# Reading a Nanobody Interface on DinB, One Edit at a Time

The surface covered here is mostly helical. Alanines and leucines give it a nonpolar floor, a tryptophan adds an aromatic patch, and charged residues stand around them. The target is the damage-inducible protein DinB from Paracoccaceae; the binder is a nanobody, which reaches it mainly through its three variable loops, the CDRs. Structures and binding effects alike are computed, not measured: plausible, but only predictions.

Target sequence: MPNAEYVHAMARYNLWQNDNLVSAATRIGPAARQRDRGAFFGSIEKTFFHVCWADRIWMSRFTDLAAPAGGLAESTAFEGDWDDFRKARAASDQLILSWAASVDPDWFAGELSWFSGAAGRNMSRPKPLVVMQLFNHQTHHRGQIHAMLTAAGEKPGATDIAFMPAEDP

Starting binder sequence: QVQLVESGGGLVQAGGSLRLSCAASGITSSNYAMAWYRQDPGKQRALVARIYLLGYKIYDDSVKGRFTISRDNAKNTVHLQMNSLKPEDTAVYYCNALAPLDVKEYWGQGTQVTVSS

Co-folded model of the target and the binder:
């Protein structure tokens, strides 16, 4: 089950993979990013916006931080241009790293309780399980983005965690 | 009050090196994603390098292998070591701090780097 060591690794993987895909999406340009490709959220951009919103939702549930504005229906919209989004993604990656670096190992014991907008009710689940959901949700939607990018002729970088850059000594 | 103060810019021959420094005050730089941007005349500022918590670093492809971003937490400073400089590296270089919570940015005043051929 996820623990402090797990989240430390996965926060770094998240950052590495977001940099990988954001770089590729920047190269293909706005028309290609915005084209509806029939994906669950339609386009590359909308899928990126949703993942960033969801990451902040989960950070607000794991910590005392305020939740982002808007719900699931608003999650595929972003106020600003692509450069503003790149900054929002970078800030969210730093936030996840900060949480992972400081989380108490004992925090993983017990259950997390939250109101689920999607379910319309309060939920309670073991903390390791919802931590797994954060990172699985990221990877799920990054897979959709990767597929759209490669179909558009882009060549994103490596995805295998074994190739993740080493931490500074 | 947050301040970012760049230093180390100047004129250098192609193939030479420069080391930029960014002194931060009013913030603890390790709590921020710290970055160097550069700006060509008439263009938007472009990311050169960013350093995250735990020393995770990203670089623009055009500088990879030539530039190194680093952080000295004891001095609350961020550095950009620029090696093998090319004329296309000529730009104003800005220090940037990106707040993770509210996505607020802080900018230095910029320092000119000029690489002559």
């Amino acid at each position: 089950m996820p623990n402090a060591e797990y989240v430390h690794a996965m926060a770094r993987y998240n950052l590495w993979q977001n940099d990988n895909l954001v770089s590729a999406a920047t190269r293909i340009g706005p028309a290609a990013r915005q084209r509806d490709r029939g994906a669950f959220f339609g386009s590359i951009e909308k899928t990126f916006f949703h993942v960033c919103w969801a990451d902040r939702i989960w950070m607000s549930r794991f910590t005392d931080l305020a939740a982002p504005a808007g719900g699931l229906a608003e999650s595929t919209a972003f106020e600003g241009d692509w450069d503003d989004f790149r900054k929002a993604r970078a800030a969210s990656d730093q936030l996840i790293l900060s949480w992972a670096a400081s989380v108490d190992p004992d925090w993983f014991a017990g259950e997390l309780s939250w109101f689920s907008g999607a379910a319309g009710r309060n939920m309670s689940r073991p903390k390791p399980l919802v931590v797994m959901q954060l990172f699985n949700h990221q990877t799920h939607h990054r897979g959709q983005i990767h597929a759209m990018l490669t179909a558009a002729g882009e060549k994103p970088g490596a995805t295998d965690i074994a190739f993740m850059p080493a931490e500074d000594p | 009050q947050v301040q970012l103060v760049e230093s180390g810019g100047g004129l250098v021959q192609a193939g030479g090196s420069l080391r930029l420094s960014c002194a931060a005050s009013g913030i603890t730089s390790s709590n921020y994603a710290m970055a160097w941007y550069r700006q060509d005349p008439g263009k938007q500022r472009a990311l050169v390098a960013r350093i995250y918590l735990l020393g995770y670093k990203i670089y623009d492809d055009s500088v990879k292998g030539r530039f190194t971003i680093s952080r000295d937490n004891a001095k609350n400073t961020v550095h950009l070591q620029m090696n093998s400089l090319k004329p296309e590296d000529t730009a104003v270089y800005y220090c940037n701090a990106l707040a993770p919570l509210d996505v607020k940015e802080y900018w230095g005043q910029g320092t000119q780097v000029t690489v002559s051929s």

Numbering is sequential along each chain. In the starting model, binder residues Y52, L53 and Y56 of CDR2 lie over target residues that include L15, W16, A90 and L97. In CDR3, L98 and V103 cover the target's K87 and A91, E105 forms a salt bridge with K87, and the backbones of P100 and L101 hydrogen-bond to R56. This binder is the first current lead.

## Step 1: A33→L and I58→T

The edits are A33→L in CDR1 and I58→T in CDR2. Computed binding goes up, and both are carried forward. On the target, A33 packs only against Q94, while L33 reaches A90 as well; T58 keeps I58's contact with D19. The larger nonpolar side chain at 33 probably suits the alanine surface, though the pair is not separated. Binder D61 also gains a salt bridge with target R27.

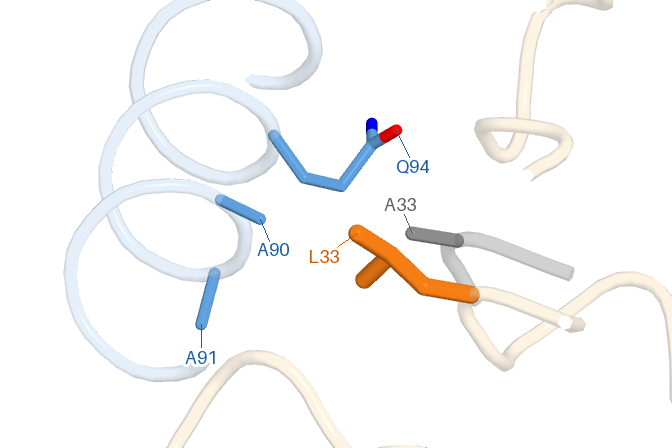
Close-up of A33→L, with the old side chain in gray, the new one in orange and target residues A90, A91 and Q94 in blue. Each close-up shows one of several predicted models, with close polar atoms joined by dashes; some don't hold up in repeat predictions, and the text doesn't count them.

## Step 2: P100→V and D102→T

Both edits, P100→V and D102→T, fall in CDR3. The modelled interface is about as good as before, so the current lead stays unchanged. V100 keeps the backbone hydrogen bond to the target's R56 and the packing on Q94 and L95, losing only A91. Residue 102 has no steady target contact in either form. Valine, like proline, is compact and nonpolar, which may be why the swap costs so little.

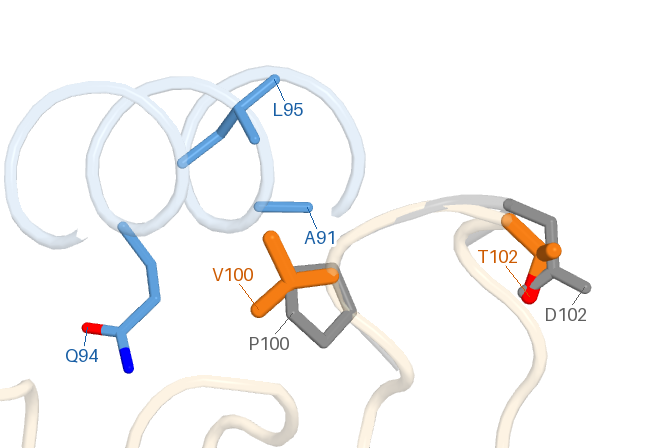
Close-up of P100→V and D102→T, with target residues A91, Q94 and L95.

## Step 3: L98→D and L101→I

Two CDR3 leucines change: L98→D and L101→I. The pair is predicted to bind far worse, and the lead stands. The binder settles in a different pose. L98 packs on the target's K87, which D98 hardly meets; L101 packs on L65 and hydrogen-bonds through its backbone to R56, whereas I101 rests on R56 and P68. Aspartate lacks leucine's nonpolar bulk, a likely part of the loss. Isoleucine is just as greasy, so polarity cannot explain its share.

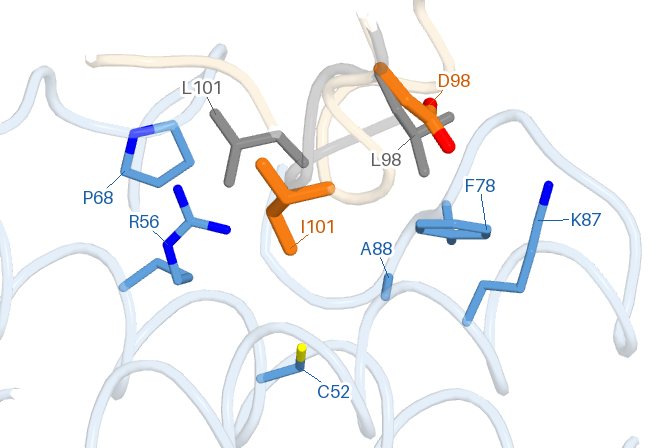
Close-up of L101→I and L98→D, the old binder laid onto the new pose, with target residues C52, R56, P68, F78, K87 and A88.

## Step 4: T58→Y, L101→Y and E105→H

This step combines T58→Y in CDR2 with L101→Y and E105→H in CDR3. Computed binding goes down sharply; none of the three is kept. The model gives no trustworthy pose, so new contacts cannot be read. What is at stake in the lead is T58 on the target's D19, L101 on L65 and R56, and E105's salt bridge with K87. Histidine has no negative charge to offer K87, which probably hurts, but the three effects cannot be separated.

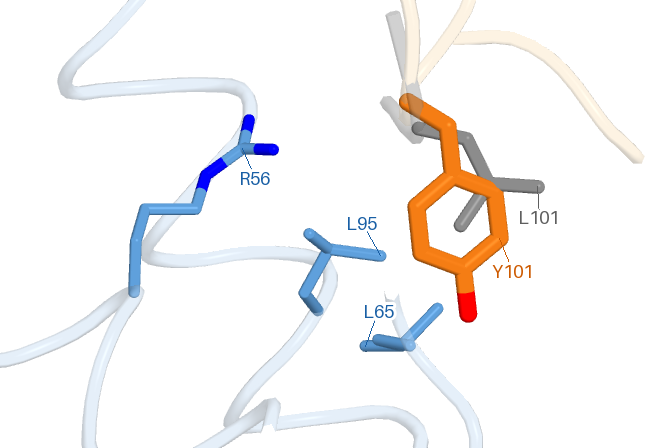
Close-up of L101→Y, the variant laid onto the earlier design's pose, with target residues R56, L65 and L95.

## Step 5: L53→S and P100→D

The edits are L53→S in CDR2 and P100→D in CDR3. The modelled interface deteriorates, and the lead is retained. S53 keeps the backbone hydrogen bond to the target's Q94 and adds a side-chain one, but gives up leucine's packing there. D100 loses more: the backbone bond to R56 and the packing on Q94 and L95 vanish, leaving a faint touch on A91. A charged side chain is probably a poor match for A91 and L95.

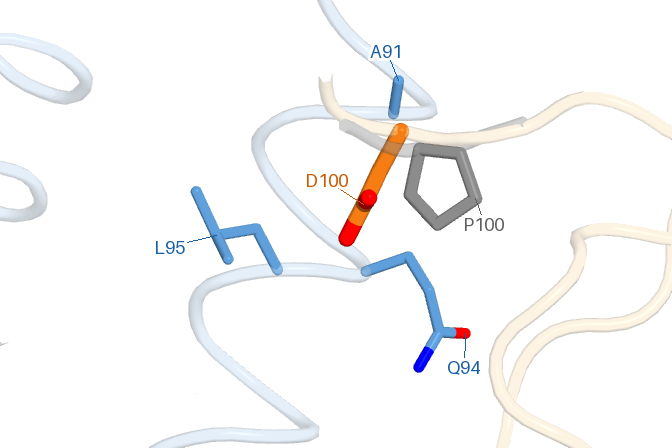
Close-up of P100→D, with target residues A91, Q94 and L95.

## Step 6: L33→H and P100→L

Now L33→H in CDR1 is paired with P100→L in CDR3. This version is predicted to bind much worse, so L33 and P100 remain. No reliable placement emerges, and the contacts cannot say which edit matters more. In the lead, L33 lies on the target's A90 and Q94, and P100 on A91, Q94 and L95. L100 is nonpolar yet bulkier than proline or valine, so size may count at 100 as well as greasiness.

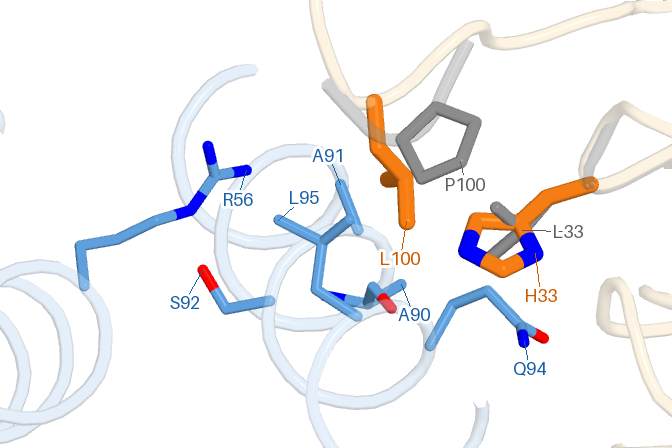
Close-up of P100→L and L33→H, the variant laid onto the earlier design's pose, with target residues R56, A90, A91, S92, Q94 and L95.

## Step 7: L33→Y, L101→G and V103→P

Three edits arrive together: L33→Y in CDR1, and L101→G and V103→P in CDR3. Computed binding drops steeply, and the lead does not change. The binder shifts to another pose, where Y33 hydrogen-bonds to the target's W16 and packs on P165. G101 merely grazes G157 and A158, and P103 has no steady contact, whereas V103 packs on K87 and A88. Glycine has no side chain to replace leucine's packing on L65, a probable contributor.

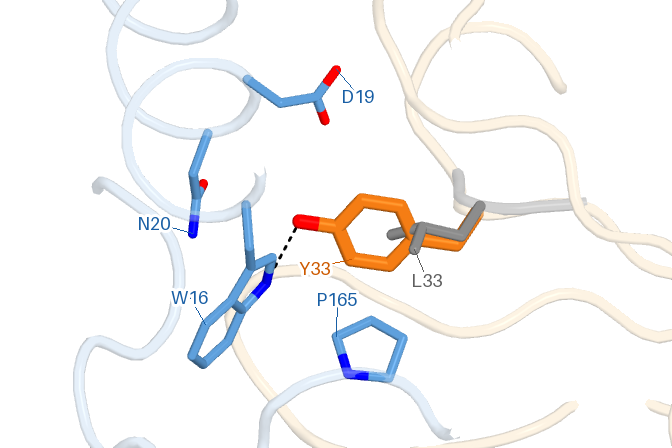
Close-up of L33→Y, the old binder laid onto the new pose, with target residues W16, D19, N20 and P165.

## Step 8: R50→Q and L53→Y

Both edits, R50→Q and L53→Y, are in CDR2. The modelled interface deteriorates badly, and neither is adopted. With no dependable pose, only the old contacts are available: R50 packs on the target's A90, and L53 packs on Q94 while its backbone hydrogen-bonds there. Tyrosine is larger than leucine and may not fit the same space, but the loss cannot be assigned to one edit.

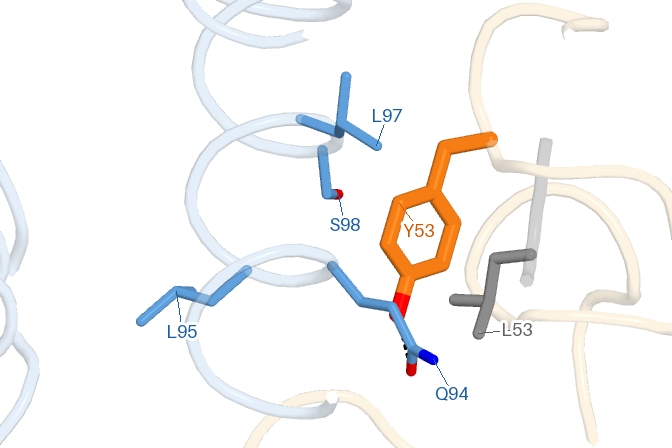
Close-up of L53→Y, with target residues Q94, L95, L97 and S98.

## Step 9: T58→I and E105→D

Here T58→I in CDR2 joins E105→D in CDR3. Predicted binding barely moves, so the lead keeps T58 and E105. I58 still packs on the target's D19, and D105 still packs on K87 and holds the salt bridge. Aspartate is shorter than glutamate but carries the same negative charge, which is probably what K87 responds to. V103 also picks up packing on A91.

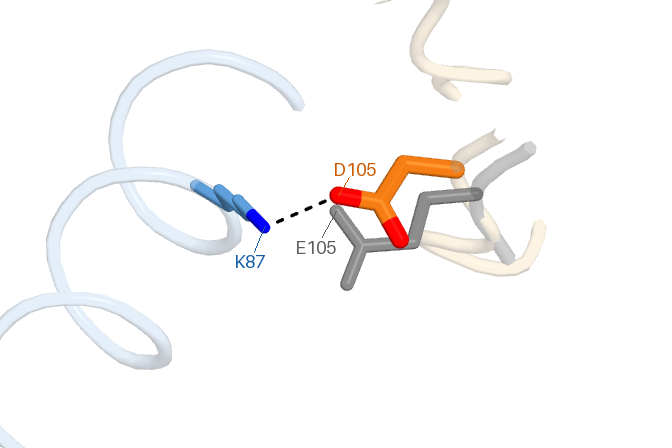
Close-up of E105→D, with target residue K87.

## Step 10: L33→Q, L53→N and L98→D

One leucine in each CDR becomes polar or charged: L33→Q, L53→N and L98→D. The trio is predicted to bind far worse, and all three leucines stay. The model finds no convincing pose. In the lead these leucines pack on the target's A90 and Q94, on Q94, and on K87. Losing so much nonpolar surface at once is a likely cause, though no single edit can be blamed.

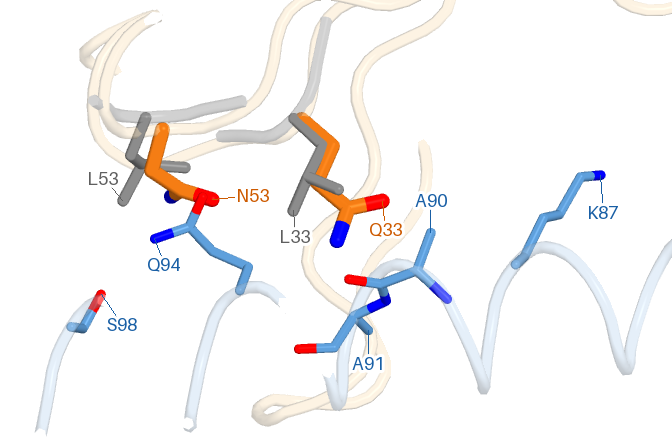
Close-up of L53→N and L33→Q, the variant laid onto the earlier design's pose, with target residues K87, A90, A91, Q94 and S98.

## Step 11: L33→I, Y52→E and V103→S

The edits are L33→I in CDR1, Y52→E in CDR2 and V103→S in CDR3. Down goes computed binding, by a wide margin, and the lead holds. Again the pose is too uncertain to read. Y52 packs on the target's L15, A90 and Q94 in the lead; glutamate swaps that aromatic ring for a charge, a plausible source of trouble beside L15 and A90. How much I33 or S103 adds is unknown.

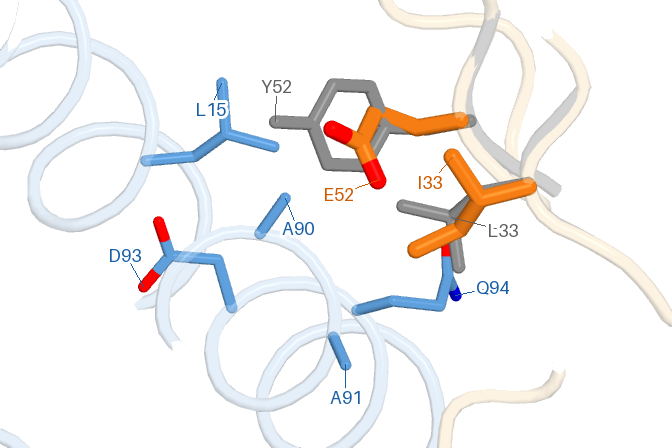
Close-up of Y52→E and L33→I, the variant laid onto the earlier design's pose, with target residues L15, A90, A91, D93 and Q94.

## Step 12: A99→N, P100→V and E105→D

All three edits are in CDR3: A99→N, P100→V and E105→D. The modelled interface improves, and the trio becomes part of the current lead. V100 keeps all of P100's contacts, D105 keeps the salt bridge with the target's K87, and residue 99 only brushes A91 before and after. The backbones of S29 and S30 gain hydrogen bonds to Q94, and L98 gains A91, while V103 loses K87. V100 and D105 each appeared earlier, in other company, without a gain; whether N99 or the combination matters is unresolved.

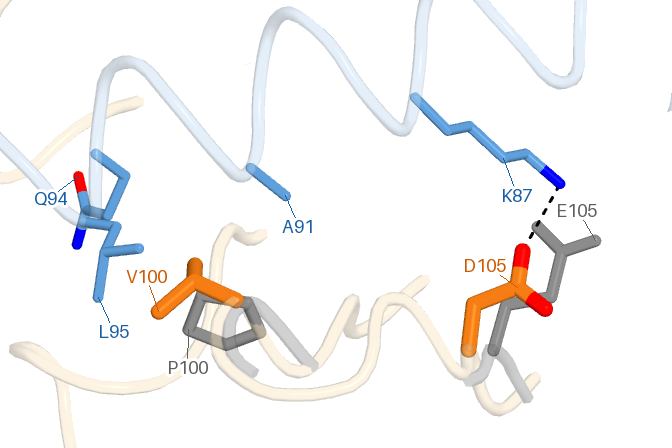
Close-up of P100→V and E105→D, with target residues K87, A91, Q94 and L95.

## Step 13: G55→D, L98→S and V103→L

To the new lead come G55→D in CDR2 and L98→S and V103→L in CDR3. This set is predicted to bind far worse and is dropped. S98 barely meets the target's K87 and loses A91, L103 keeps A88 but not A91, and D55 only skims D168, as G55 does. Elsewhere, L54 loses its packing on L97 and its backbone hydrogen bond with D168. Serine's small, polar side chain probably covers too little at 98.

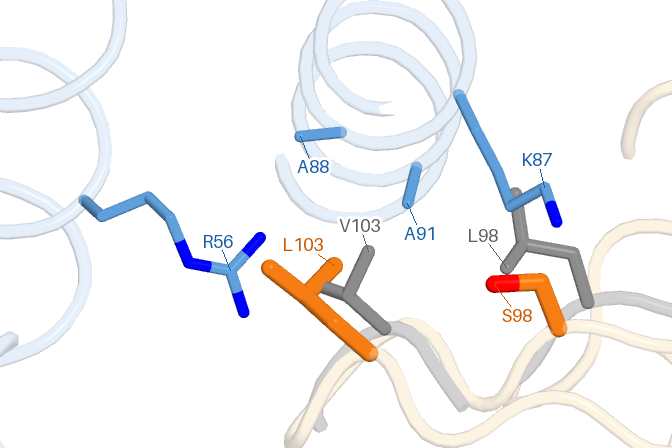
Close-up of V103→L and L98→S, with target residues R56, K87, A88 and A91.

## Step 14: D102→N and V103→F

Next, D102→N and V103→F change CDR3. Computed binding goes down, and D102 and V103 are kept. At the edited sites the contacts do not explain it: F103 holds the target's A88 and A91 and adds R56, while N102 gives up only a faint touch on R56. The visible losses are elsewhere: S30's backbone bond to Q94, and the packing of L53 and L54 on L97.

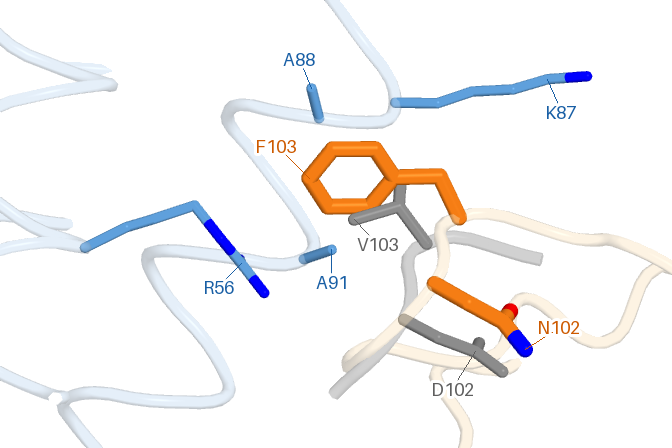
Close-up of V103→F and D102→N, with target residues R56, K87, A88 and A91.

## Step 15: L33→S and L98→F

L33→S in CDR1 meets L98→F in CDR3. The modelled interface deteriorates severely, and the lead is unchanged. No pose can be trusted. L33 packs on the target's A90 and Q94, and L98 on K87 and A91. Serine offers little nonpolar surface, which may weaken position 33; F98 is greasy but bulkier than leucine, and its part is unclear.

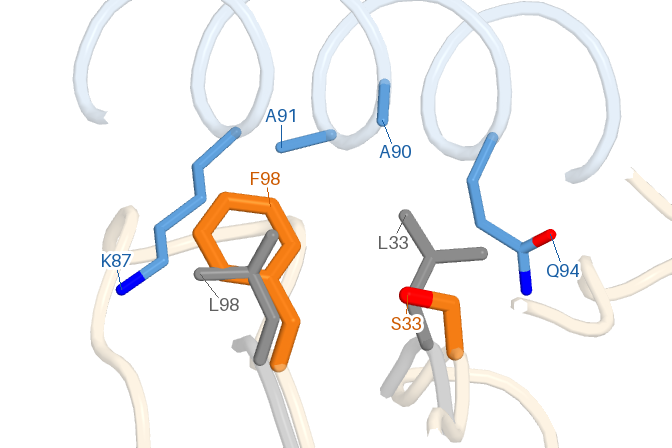
Close-up of L98→F and L33→S, the variant laid onto the earlier design's pose, with target residues K87, A90, A91 and Q94.

## Step 16: L53→H, T58→Q and D105→Q

The edits are L53→H and T58→Q in CDR2, with D105→Q in CDR3. The result is predicted to bind worse, and the lead stays. H53 keeps its backbone hydrogen bond to the target's Q94 but loses packing on L97. Q58 packs on D19 without T58's hydrogen bond. Q105 hydrogen-bonds to K87, but the salt bridge is gone; a neutral side chain likely holds that lysine less well.

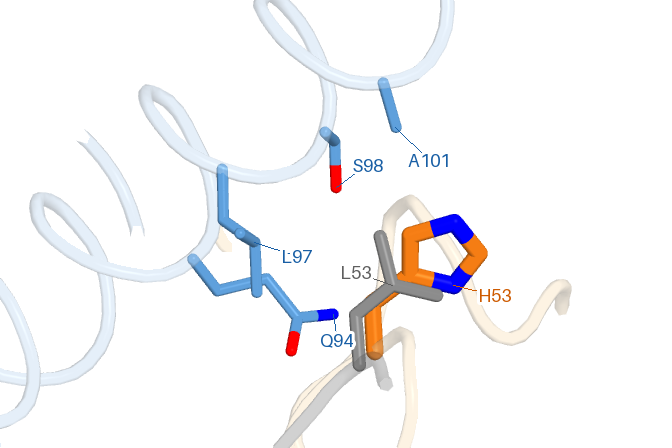
Close-up of L53→H, with target residues Q94, L97, S98 and A101.

## The final design

The overall best is the lead from step 12, carrying A33→L, I58→T, A99→N, P100→V and E105→D. It is predicted to bind far better than the starting binder.

Final binder sequence: QVQLVESGGGLVQAGGSLRLSCAASGITSSNYLMAWYRQDPGKQRALVARIYLLGYKTYDDSVKGRFTISRDNAKNTVHLQMNSLKPEDTAVYYCNALNVLDVKDYWGQGTQVTVSS

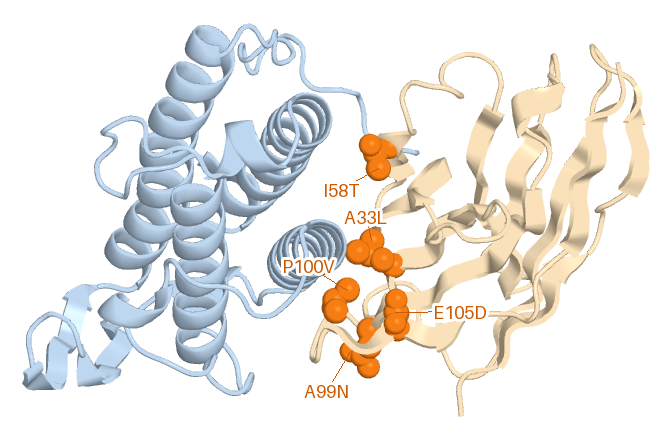
The whole final complex, target in pale blue and binder in pale orange, with the side chains that differ from the start as orange spheres.

## What this target wants from a binder

The predictions favor nonpolar side chains of the right size over the target's alanines and leucines. Leucine serves at 33, 53, 98 and 101, and every replacement tried for those leucines sits in a losing set. Since isoleucine and phenylalanine are among them, greasiness alone is not enough. Position 100 accepts proline or valine, while the sets with aspartate or leucine there fare worse. Valine is the safest choice at 103, and tyrosine at 52.

Facing K87, position 105 favors an acid: aspartate and glutamate both keep the salt bridge, while histidine and glutamine appear only in losing sets. Position 58, beside D19, does well with threonine and seems to tolerate isoleucine. The backbone bonds from 100 and 101 to R56, and from 53 to Q94, also look worth preserving.

What the predictions disfavor is polar or charged groups on the nonpolar floor, and bulk where a compact residue already fits. Most edits were tested in company, so these are leanings for each position, not isolated proofs.